Designing a minibinder against the endoribonuclease YoeB

YoeB is a bacterial enzyme that cuts RNA, and the version used as the target here comes from the Terrabacteria group. The binding site spans helices and a neighboring strand, where hydrophobic side chains lie among charged ones, many of them lysines.

The target sequence is: MSNRWKVKIKSSAKGDLKKVLRSPLRQSFEEIKNVLESDPYKPIQSFEKLTPPAAGYYSRRINGQHRVVYTIDKVTKIVEIYSCWAHYESGNLEMSGKSNSRKN

The starting design is a helical minibinder of 93 residues: SEAELDRIERDLRAFEETLGDPRARDENASRVGSELYDLYRAGLGGSSRVRRLLRRLVRLASEVSPDVADLDVDFDDPLHGEAAALYISIVMA

The two are predicted to dock like this:
């Protein structure tokens, strides 16, 4: 595929990626990665631009509980995953809590 | 397919030769990871040569990435091999 986006991951999300790939969620994550590589704007998998829009974060659902949160750089054609274990609770996406290894 | 394996072996040597250059090192590791992942998806993870190449990739990547060093890979399980190759392809990208 000559029109392919490169998918990268933030350091803080590398541990969560290991969890995803060892779990039953691996196939769903692979499907999301394939979409990100071909068209990171494709309106499937519950594609959403997160609030605030100026921050430039997007999400796609792995399942009912977990999301992949990422940014898109059109100039370099790089998609960067900020979270792949992101969890929302009652309609709010909670990014920082999932990558935080503090007391909880 | 022998040509593909020879290419992967050359790319793995390039990874090994560039361990002291973080940018080139990571690019080479990610490329090898992606190439091996494609073979595992194609059902070739049972090949002893494919498994040896993956084992060598994981060993080398573990020296430069704590996240890869923390992997526990069963090289006799093609699903474990597939996941490890995919992980390295993304983490080292």
């Amino acid at each position: 595929m000559s029109n392919r986006w490169k998918v990268k991951i933030k350091s803080s999300a590398k541990g969560d990626l290991k969890k995803v790939l060892r779990s039953p969620l691996r196939q769903s994550f692979e499907e999301i990665k394939n979409v990100l590589e071909s068209d990171p704007y494709k309106p499937i998998q519950s594609f959403e631009k997160l609030t605030p829009p100026a921050a430039g974060y997007y999400s796609r659902r792995i399942n009912g509980q977990h999301r992949v949160v990422y940014t898109i750089d059109k100039v370099t054609k790089i998609v960067e995953i900020y979270s792949c274990w992101a969890h929302y609770e009652s309609g709010n996406l909670e990014m920082s809590g999932k990558s935080n290894s503090r007391k909880n | 397919s022998e040509a593909e394996l020879d290419r992967i072996e050359r790319d793995l040597r390039a990874f090994e030769e560039t361990l002291g250059d973080p940018r080139a090192r990571d690019e080479n590791a990610s490329r090898v990871g992606s190439e091996l992942y494609d073979l595992y998806r194609a059902g070739l993870g049972g090949s002893s040569r494919v498994r040896r190449l993956l084992r060598r990739l994981v060993r080398l990547a573990s020296e430069v990435s704590p996240d890869v060093a923390d992997l526990d890979v069963d090289f006799d399980d093609p699903l474990h091999g597939e996941a490890a190759a995919l992980y390295i392809s993304i983490v080292m990208a």

Nothing here is measured at the bench; every structure and outcome comes from a computational prediction.

The starting binder meets the target mainly through its fifth helix, which carries Leu79, Glu82, Ala83, Leu86, Tyr87, Ile90 and Val91. Just beyond it, the binder's last residue, Ala93, rests on target Lys8. From helix 4 and the following loop, binder Asp67 touches target Lys14, while Asp70 and Leu71 meet target Lys18. Each candidate adds a mutation, chosen by a script, to the best design so far.

1. Against the starting design, Y87D is predicted to make a far poorer binder. Tyr87, on binder helix 5, lies against target Leu17, Lys18 and Leu21 and hydrogen bonds to the backbone of Lys14. With aspartate there, the model cannot place the binder reliably. A short, charged side chain probably cannot cover the same surface or reach that backbone.

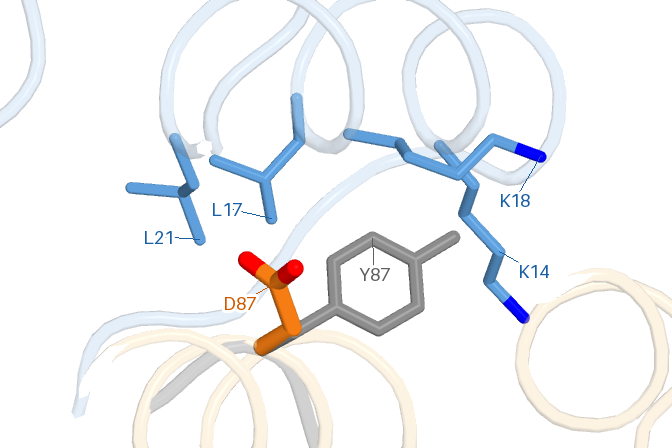
Y87D overlaid on the earlier pose, with the old side chain in gray, the new one in orange, and target Lys14, Leu17, Lys18 and Leu21 in blue. The close-ups each come from a single predicted structure, whose polar contacts are dashed; a bond that most other predictions lack is treated as absent in the text.

2. From what the model says, A83I likely diminishes binding a great deal. The binder's small Ala83 sits against target Arg26, and the isoleucine version finds no convincing fit. Isoleucine branches right next to the backbone, so it may be too bulky where helix 5 comes this close to the target.

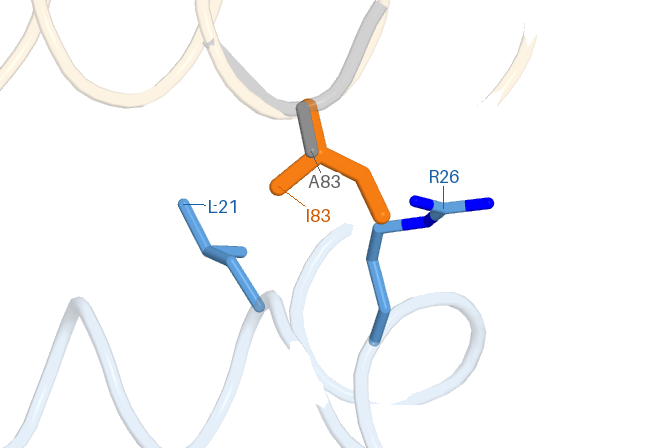
A83I overlaid on the earlier pose, beside target Leu21 and Arg26.

3. Carrying Y87N, the binder forms a predicted interaction far weaker than that of the starting design. The tyrosine's contacts from target Lys14 to Leu21 give way to an uncertain arrangement. Asparagine is neutral, which suggests that the trouble with aspartate goes beyond charge to the loss of the ring.

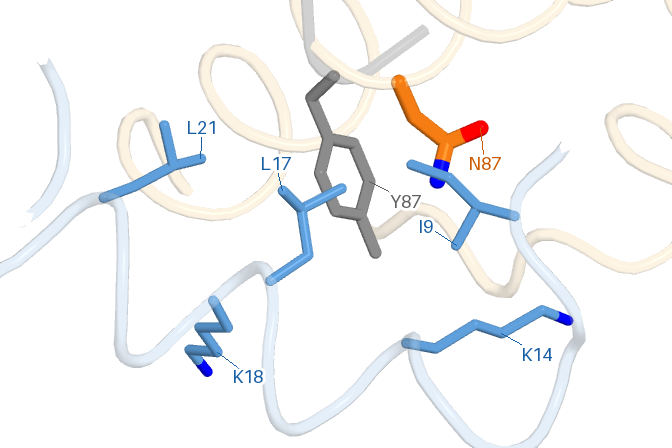
Y87N with target Ile9, Lys14, Leu17, Lys18 and Leu21.

4. With E82K applied, binding is expected to be reduced. Binder Glu82 sits near target Glu30, a pairing of like charges, and lysine turns this into a salt bridge while bringing its own charge close to target Arg26. Binder Leu79 loses its backbone hydrogen bond to Arg26, and binder Asp67 gains a salt bridge to target Lys14 and a backbone hydrogen bond to Lys18. These mixed changes do not clearly explain the decline.

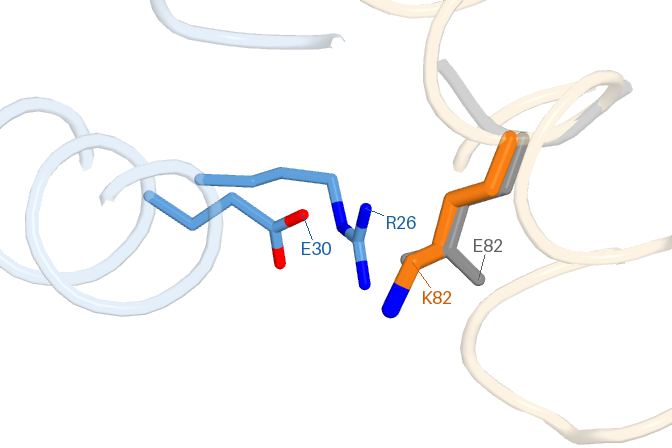
E82K with target Arg26 and Glu30.

5. The I90N mutation seems to hurt badly in the prediction. Ile90, near the end of binder helix 5, nestles among target Ile9, Leu17, Phe29 and Lys33, and asparagine leaves the complex poorly defined. A polar amide would likely have to shed water in this largely hydrophobic pocket and get little in return.

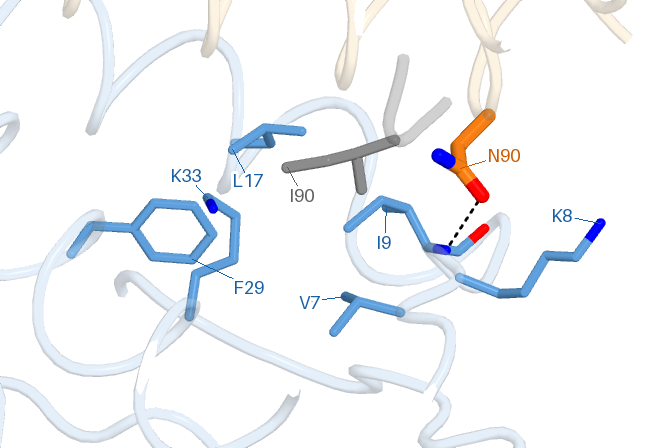
I90N with target residues including Ile9, Leu17, Phe29 and Lys33.

6. Compared with the starting design, E82R is predicted to give a better binder. Arginine replaces the repulsion between binder Glu82 and target Glu30 with a salt bridge, though binder Leu79 again loses its backbone hydrogen bond to target Arg26. Lysine makes that bridge too, so charge alone cannot be the reason; arginine's longer reach and broad, flat tip may fit better. E82R is carried forward.

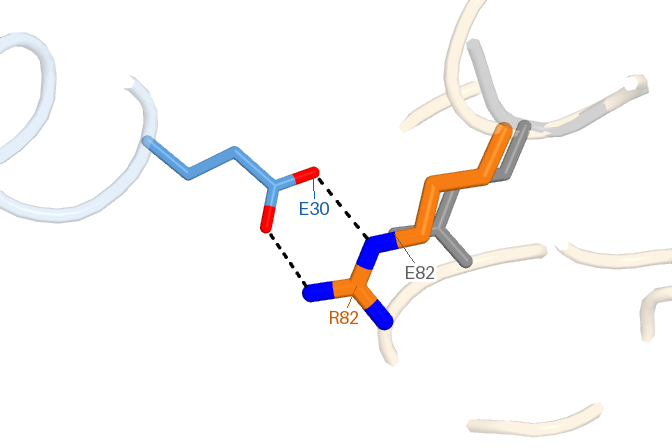
E82R with target Glu30.

7. Going by the model, V91W likely weakens binding sharply. Val91, on binder helix 5, rests on target Lys14, whereas the tryptophan version has no dependable placement. There is plausibly too little room for a double ring at this spot.

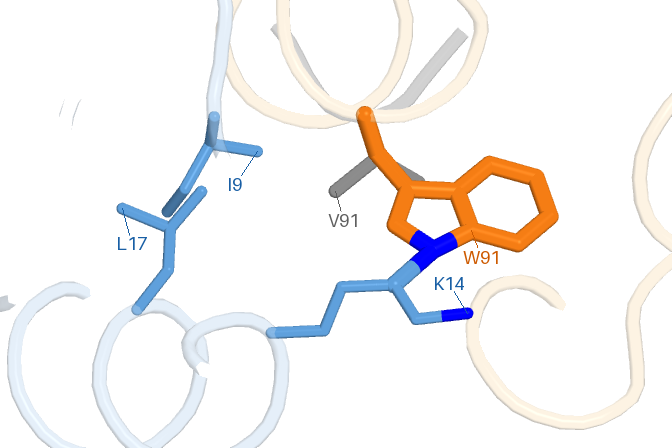
V91W with target Ile9, Lys14 and Leu17.

8. With I90R, the modelled interaction is much weaker than that of the best design so far. Binder Ile90 fills the pocket formed by target Ile9, Leu17, Phe29 and Lys33, and with arginine no clear binding mode emerges. Together with the asparagine result, this suggests that the pocket needs a nonpolar occupant.

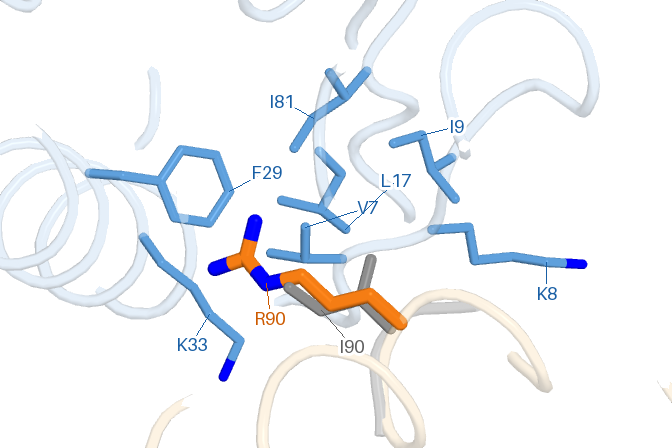
I90R overlaid on the earlier pose, among target residues including Ile9, Leu17, Phe29 and Lys33.

9. Once A93Q is applied, predicted binding is enhanced. Alanine at the binder's C terminus touches target Lys8. Glutamine keeps that contact, extends to target Lys6 and hydrogen bonds to the backbone of Val7, which may help fasten the end of the binder to the strand. A93Q joins E82R in the best design so far.

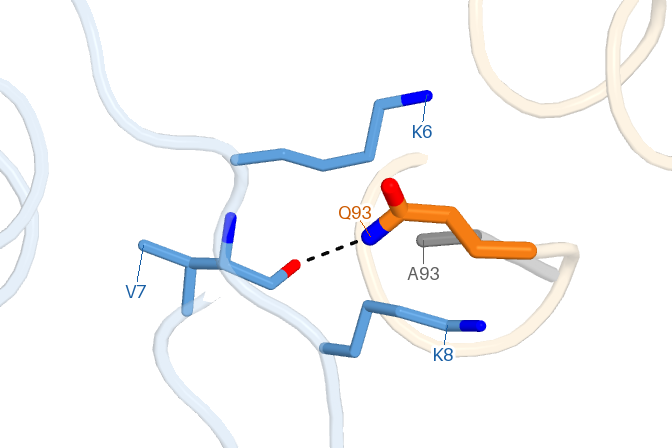
A93Q with target Lys6, Val7 and Lys8.

10. The R41H mutation appears to hurt modelled binding severely. Arg41, on binder helix 2, only grazes target Asn34, and histidine keeps no consistent contact. Elsewhere, binder Asp72 gains a backbone hydrogen bond to target Arg22. Such small shifts do not account for so large a drop.

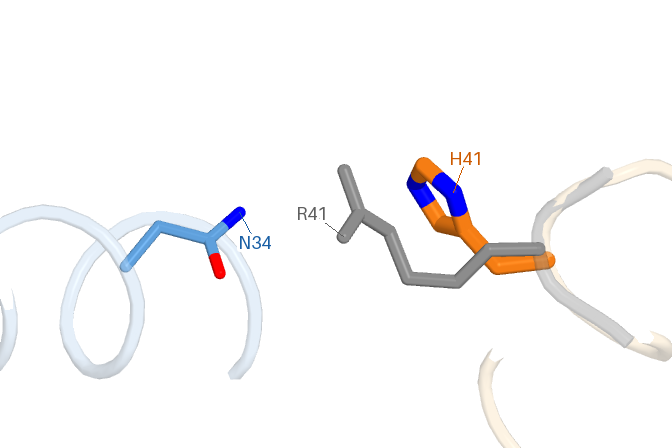
R41H with target Asn34.

11. Against the best design so far, D72P is predicted to leave binding about the same. Asp72, in the binder loop after helix 4, brushes target Arg22. Proline makes a backbone hydrogen bond to that residue, and binder Asp67 gains one to target Lys18. The added bonds bring no evident benefit, and Asp72 stays.

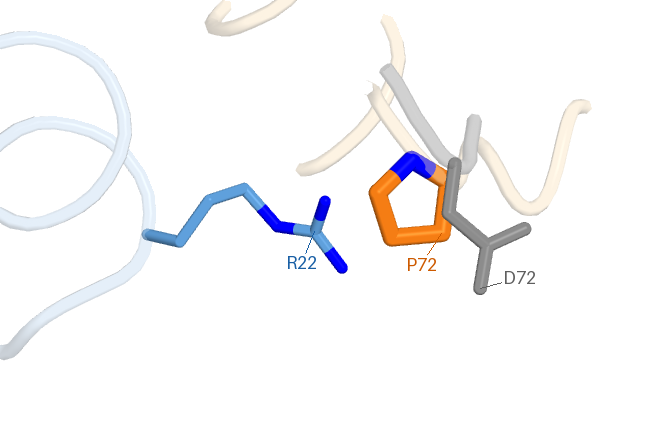
D72P with target Arg22.

12. According to the model, Y87D, now alongside E82R and A93Q, likely diminishes binding drastically again. Without the binder's ring against target Leu17, Lys18 and Leu21, or its hydrogen bond to Lys14, the complex has no trustworthy geometry. The gains made elsewhere apparently cannot compensate.

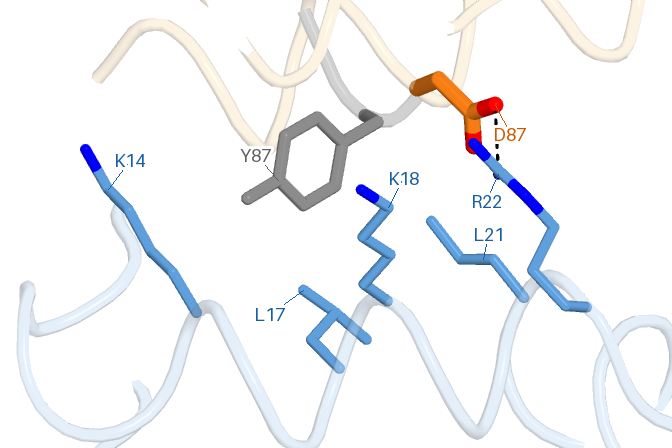
Y87D with target Lys14, Leu17, Lys18, Leu21 and Arg22.

13. Carrying A83S, the binder forms a stronger computed interaction than the best design so far. Binder Ala83 by now leans on target Leu21, and serine hydrogen bonds to that residue's backbone. Binder Asp67 also gains a backbone hydrogen bond to target Lys18. Unlike isoleucine, serine is probably small enough to fit, and it brings a useful hydroxyl. A83S is kept.

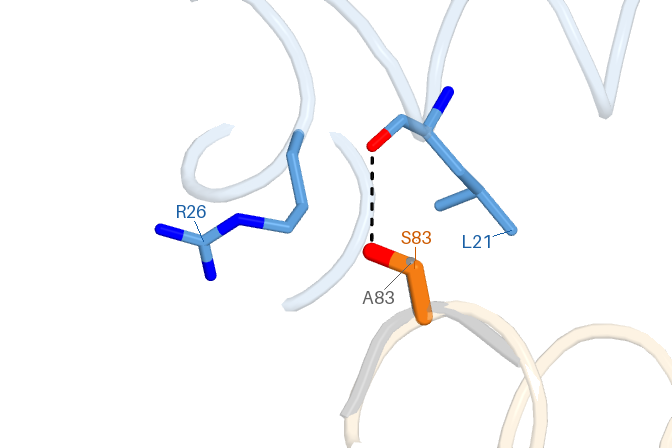
A83S with target Leu21 and Arg26.

14. With Y37K in place, binding is expected to fall. Tyr37, on binder helix 2, lies against target Glu30 and hydrogen bonds to it, while lysine hardly reaches it. Binder Asp67 loses its backbone hydrogen bond to target Lys18, as binder Asp72 gains one to target Arg22. An opposite charge seems a poor substitute for a well-placed ring and hydroxyl.

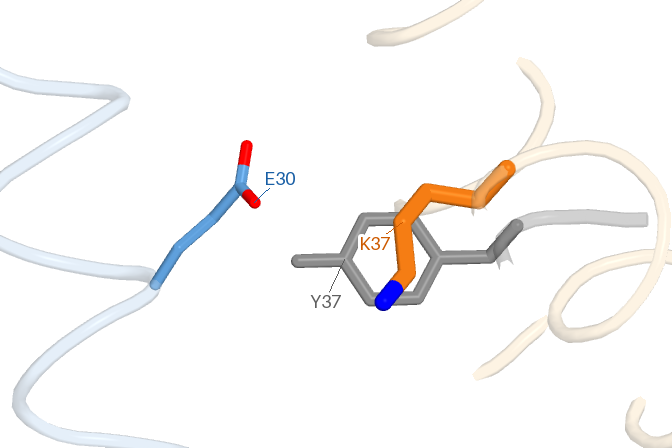
Y37K with target Glu30.

15. The L79A mutation seems to do little to predicted binding. Leu79, early in binder helix 5, has just a glancing contact with target Arg26 at this stage, and alanine has no lasting one. There is apparently little to lose here, and the mutation is not adopted.

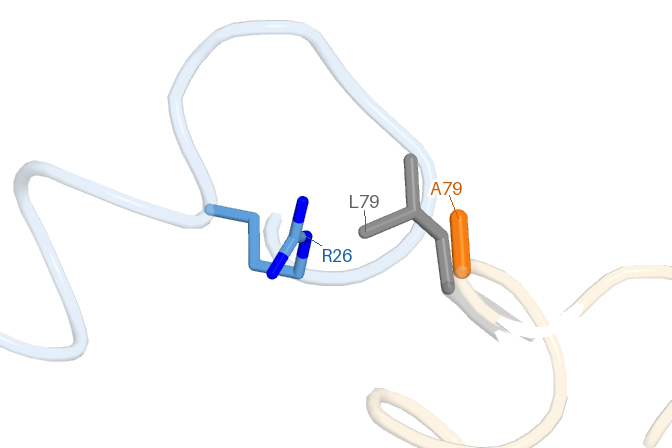
L79A with target Arg26.

16. Relative to the best design so far, the reversion Q93A is predicted to leave binding roughly unchanged. The binder's last residue still touches target Lys8 but gives up Lys6 and the hydrogen bond to Val7. Gln93 stays, though its earlier benefit looks less certain now that Ser83 is present, for reasons the contacts do not reveal.

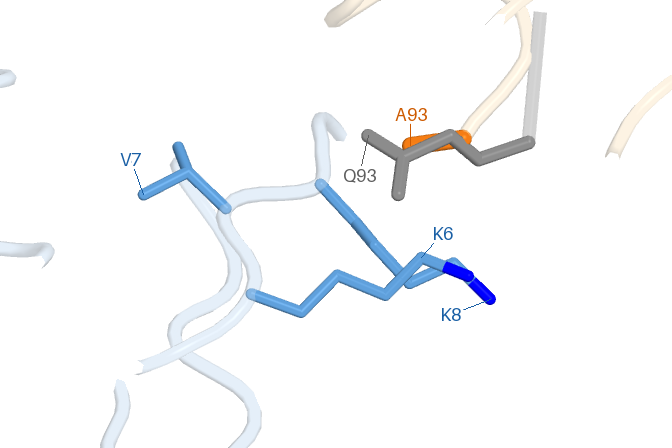
Q93A with target Lys6, Val7 and Lys8.

17. By the model's account, L79D likely has no real effect on binding. Where binder Leu79 only skims target Arg26, aspartate settles against it with a salt bridge and a backbone hydrogen bond. The cost of drawing charged groups out of water may cancel their attraction. Leu79 is retained.

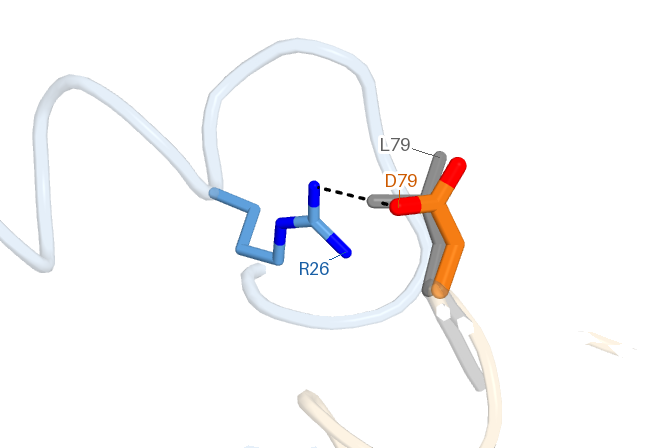
L79D with target Arg26.

18. With D11S, the predicted interaction about matches that of the best design so far. Position 11 is on binder helix 1, and neither aspartate nor serine keeps in touch with the target, which fits the neutral result. Asp11 remains.

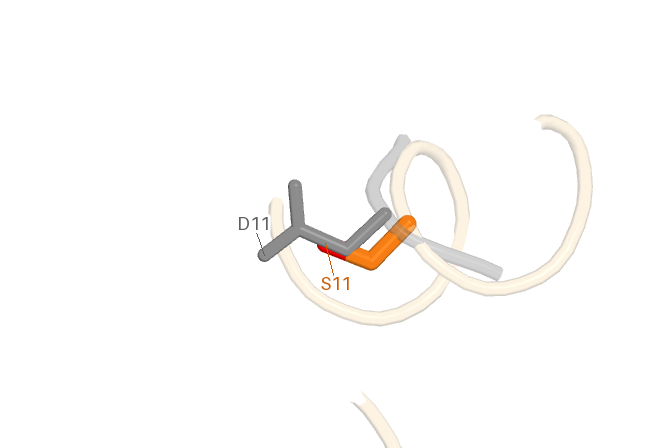
D11S on the binder, with no target residue near enough to draw.

19. With Y87Q applied, computed binding is greatly reduced. Glutamine still touches target Leu21 but lacks the tyrosine's contacts with Leu17 and Lys18 and its hydrogen bond to the Lys14 backbone. Binder Leu71 also comes away from target Lys18, and binder Ser83 loses its hydrogen bond to Leu21, so the ring may help seat its neighbors too.

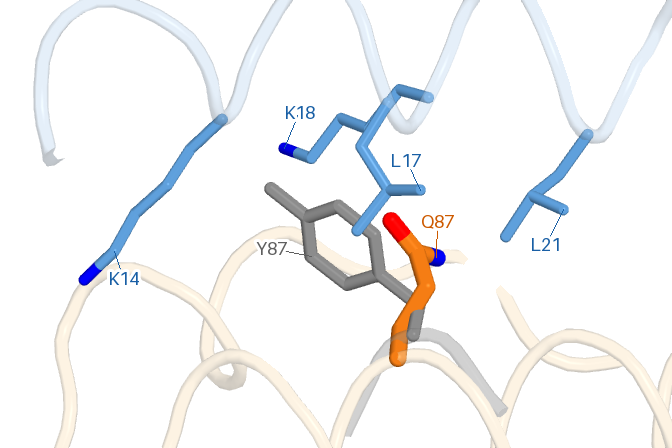
Y87Q with target Lys14, Leu17, Lys18 and Leu21.

The best design overall carries E82R/A83S/A93Q. It is predicted to bind far better than the starting design, and its interface is modelled with confidence.

Its sequence is: SEAELDRIERDLRAFEETLGDPRARDENASRVGSELYDLYRAGLGGSSRVRRLLRRLVRLASEVSPDVADLDVDFDDPLHGRSAALYISIVMQ

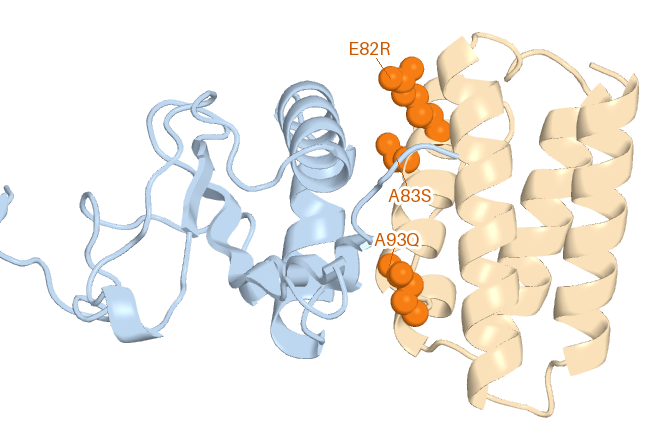
The final complex, with the target in pale blue, the binder in pale orange and the side chains of E82R/A83S/A93Q as orange spheres.

For this target, the predictions favor a helix that lays hydrophobic side chains across the middle of the site. Binder Tyr87 covers target Leu17, Lys18 and Leu21 while bonding to the Lys14 backbone, and binder Ile90 fills the pocket by target Ile9 and Phe29. Binder Val91 offers a compact contact with target Lys14. Binder Leu86 lies against target Leu21, Phe29, Glu30 and Lys33, though no candidate tests its importance.

Around that core, the predictions favor polar groups of the right size and reach. Target Glu30 is best served by binder Arg82 and Tyr37, and position 83 suits a small serine that can bond to the target backbone. Binder Arg41, which hydrogen bonds to target Asn34 in the final model, is worth keeping. Binder Gln93 reaches the target strand with less certain benefit, while positions 11, 72 and 79 tolerate the mutations tried.

The binder mutations to avoid, on these predictions, are smaller polar residues at 87, polar or charged ones at 90, added hydrophobic bulk at 83 or 91, histidine at 41, and lysine at 37 or 82. A new salt bridge or hydrogen bond does not by itself improve modelled binding, and the ones that accompany a gain here are all added around an intact hydrophobic core.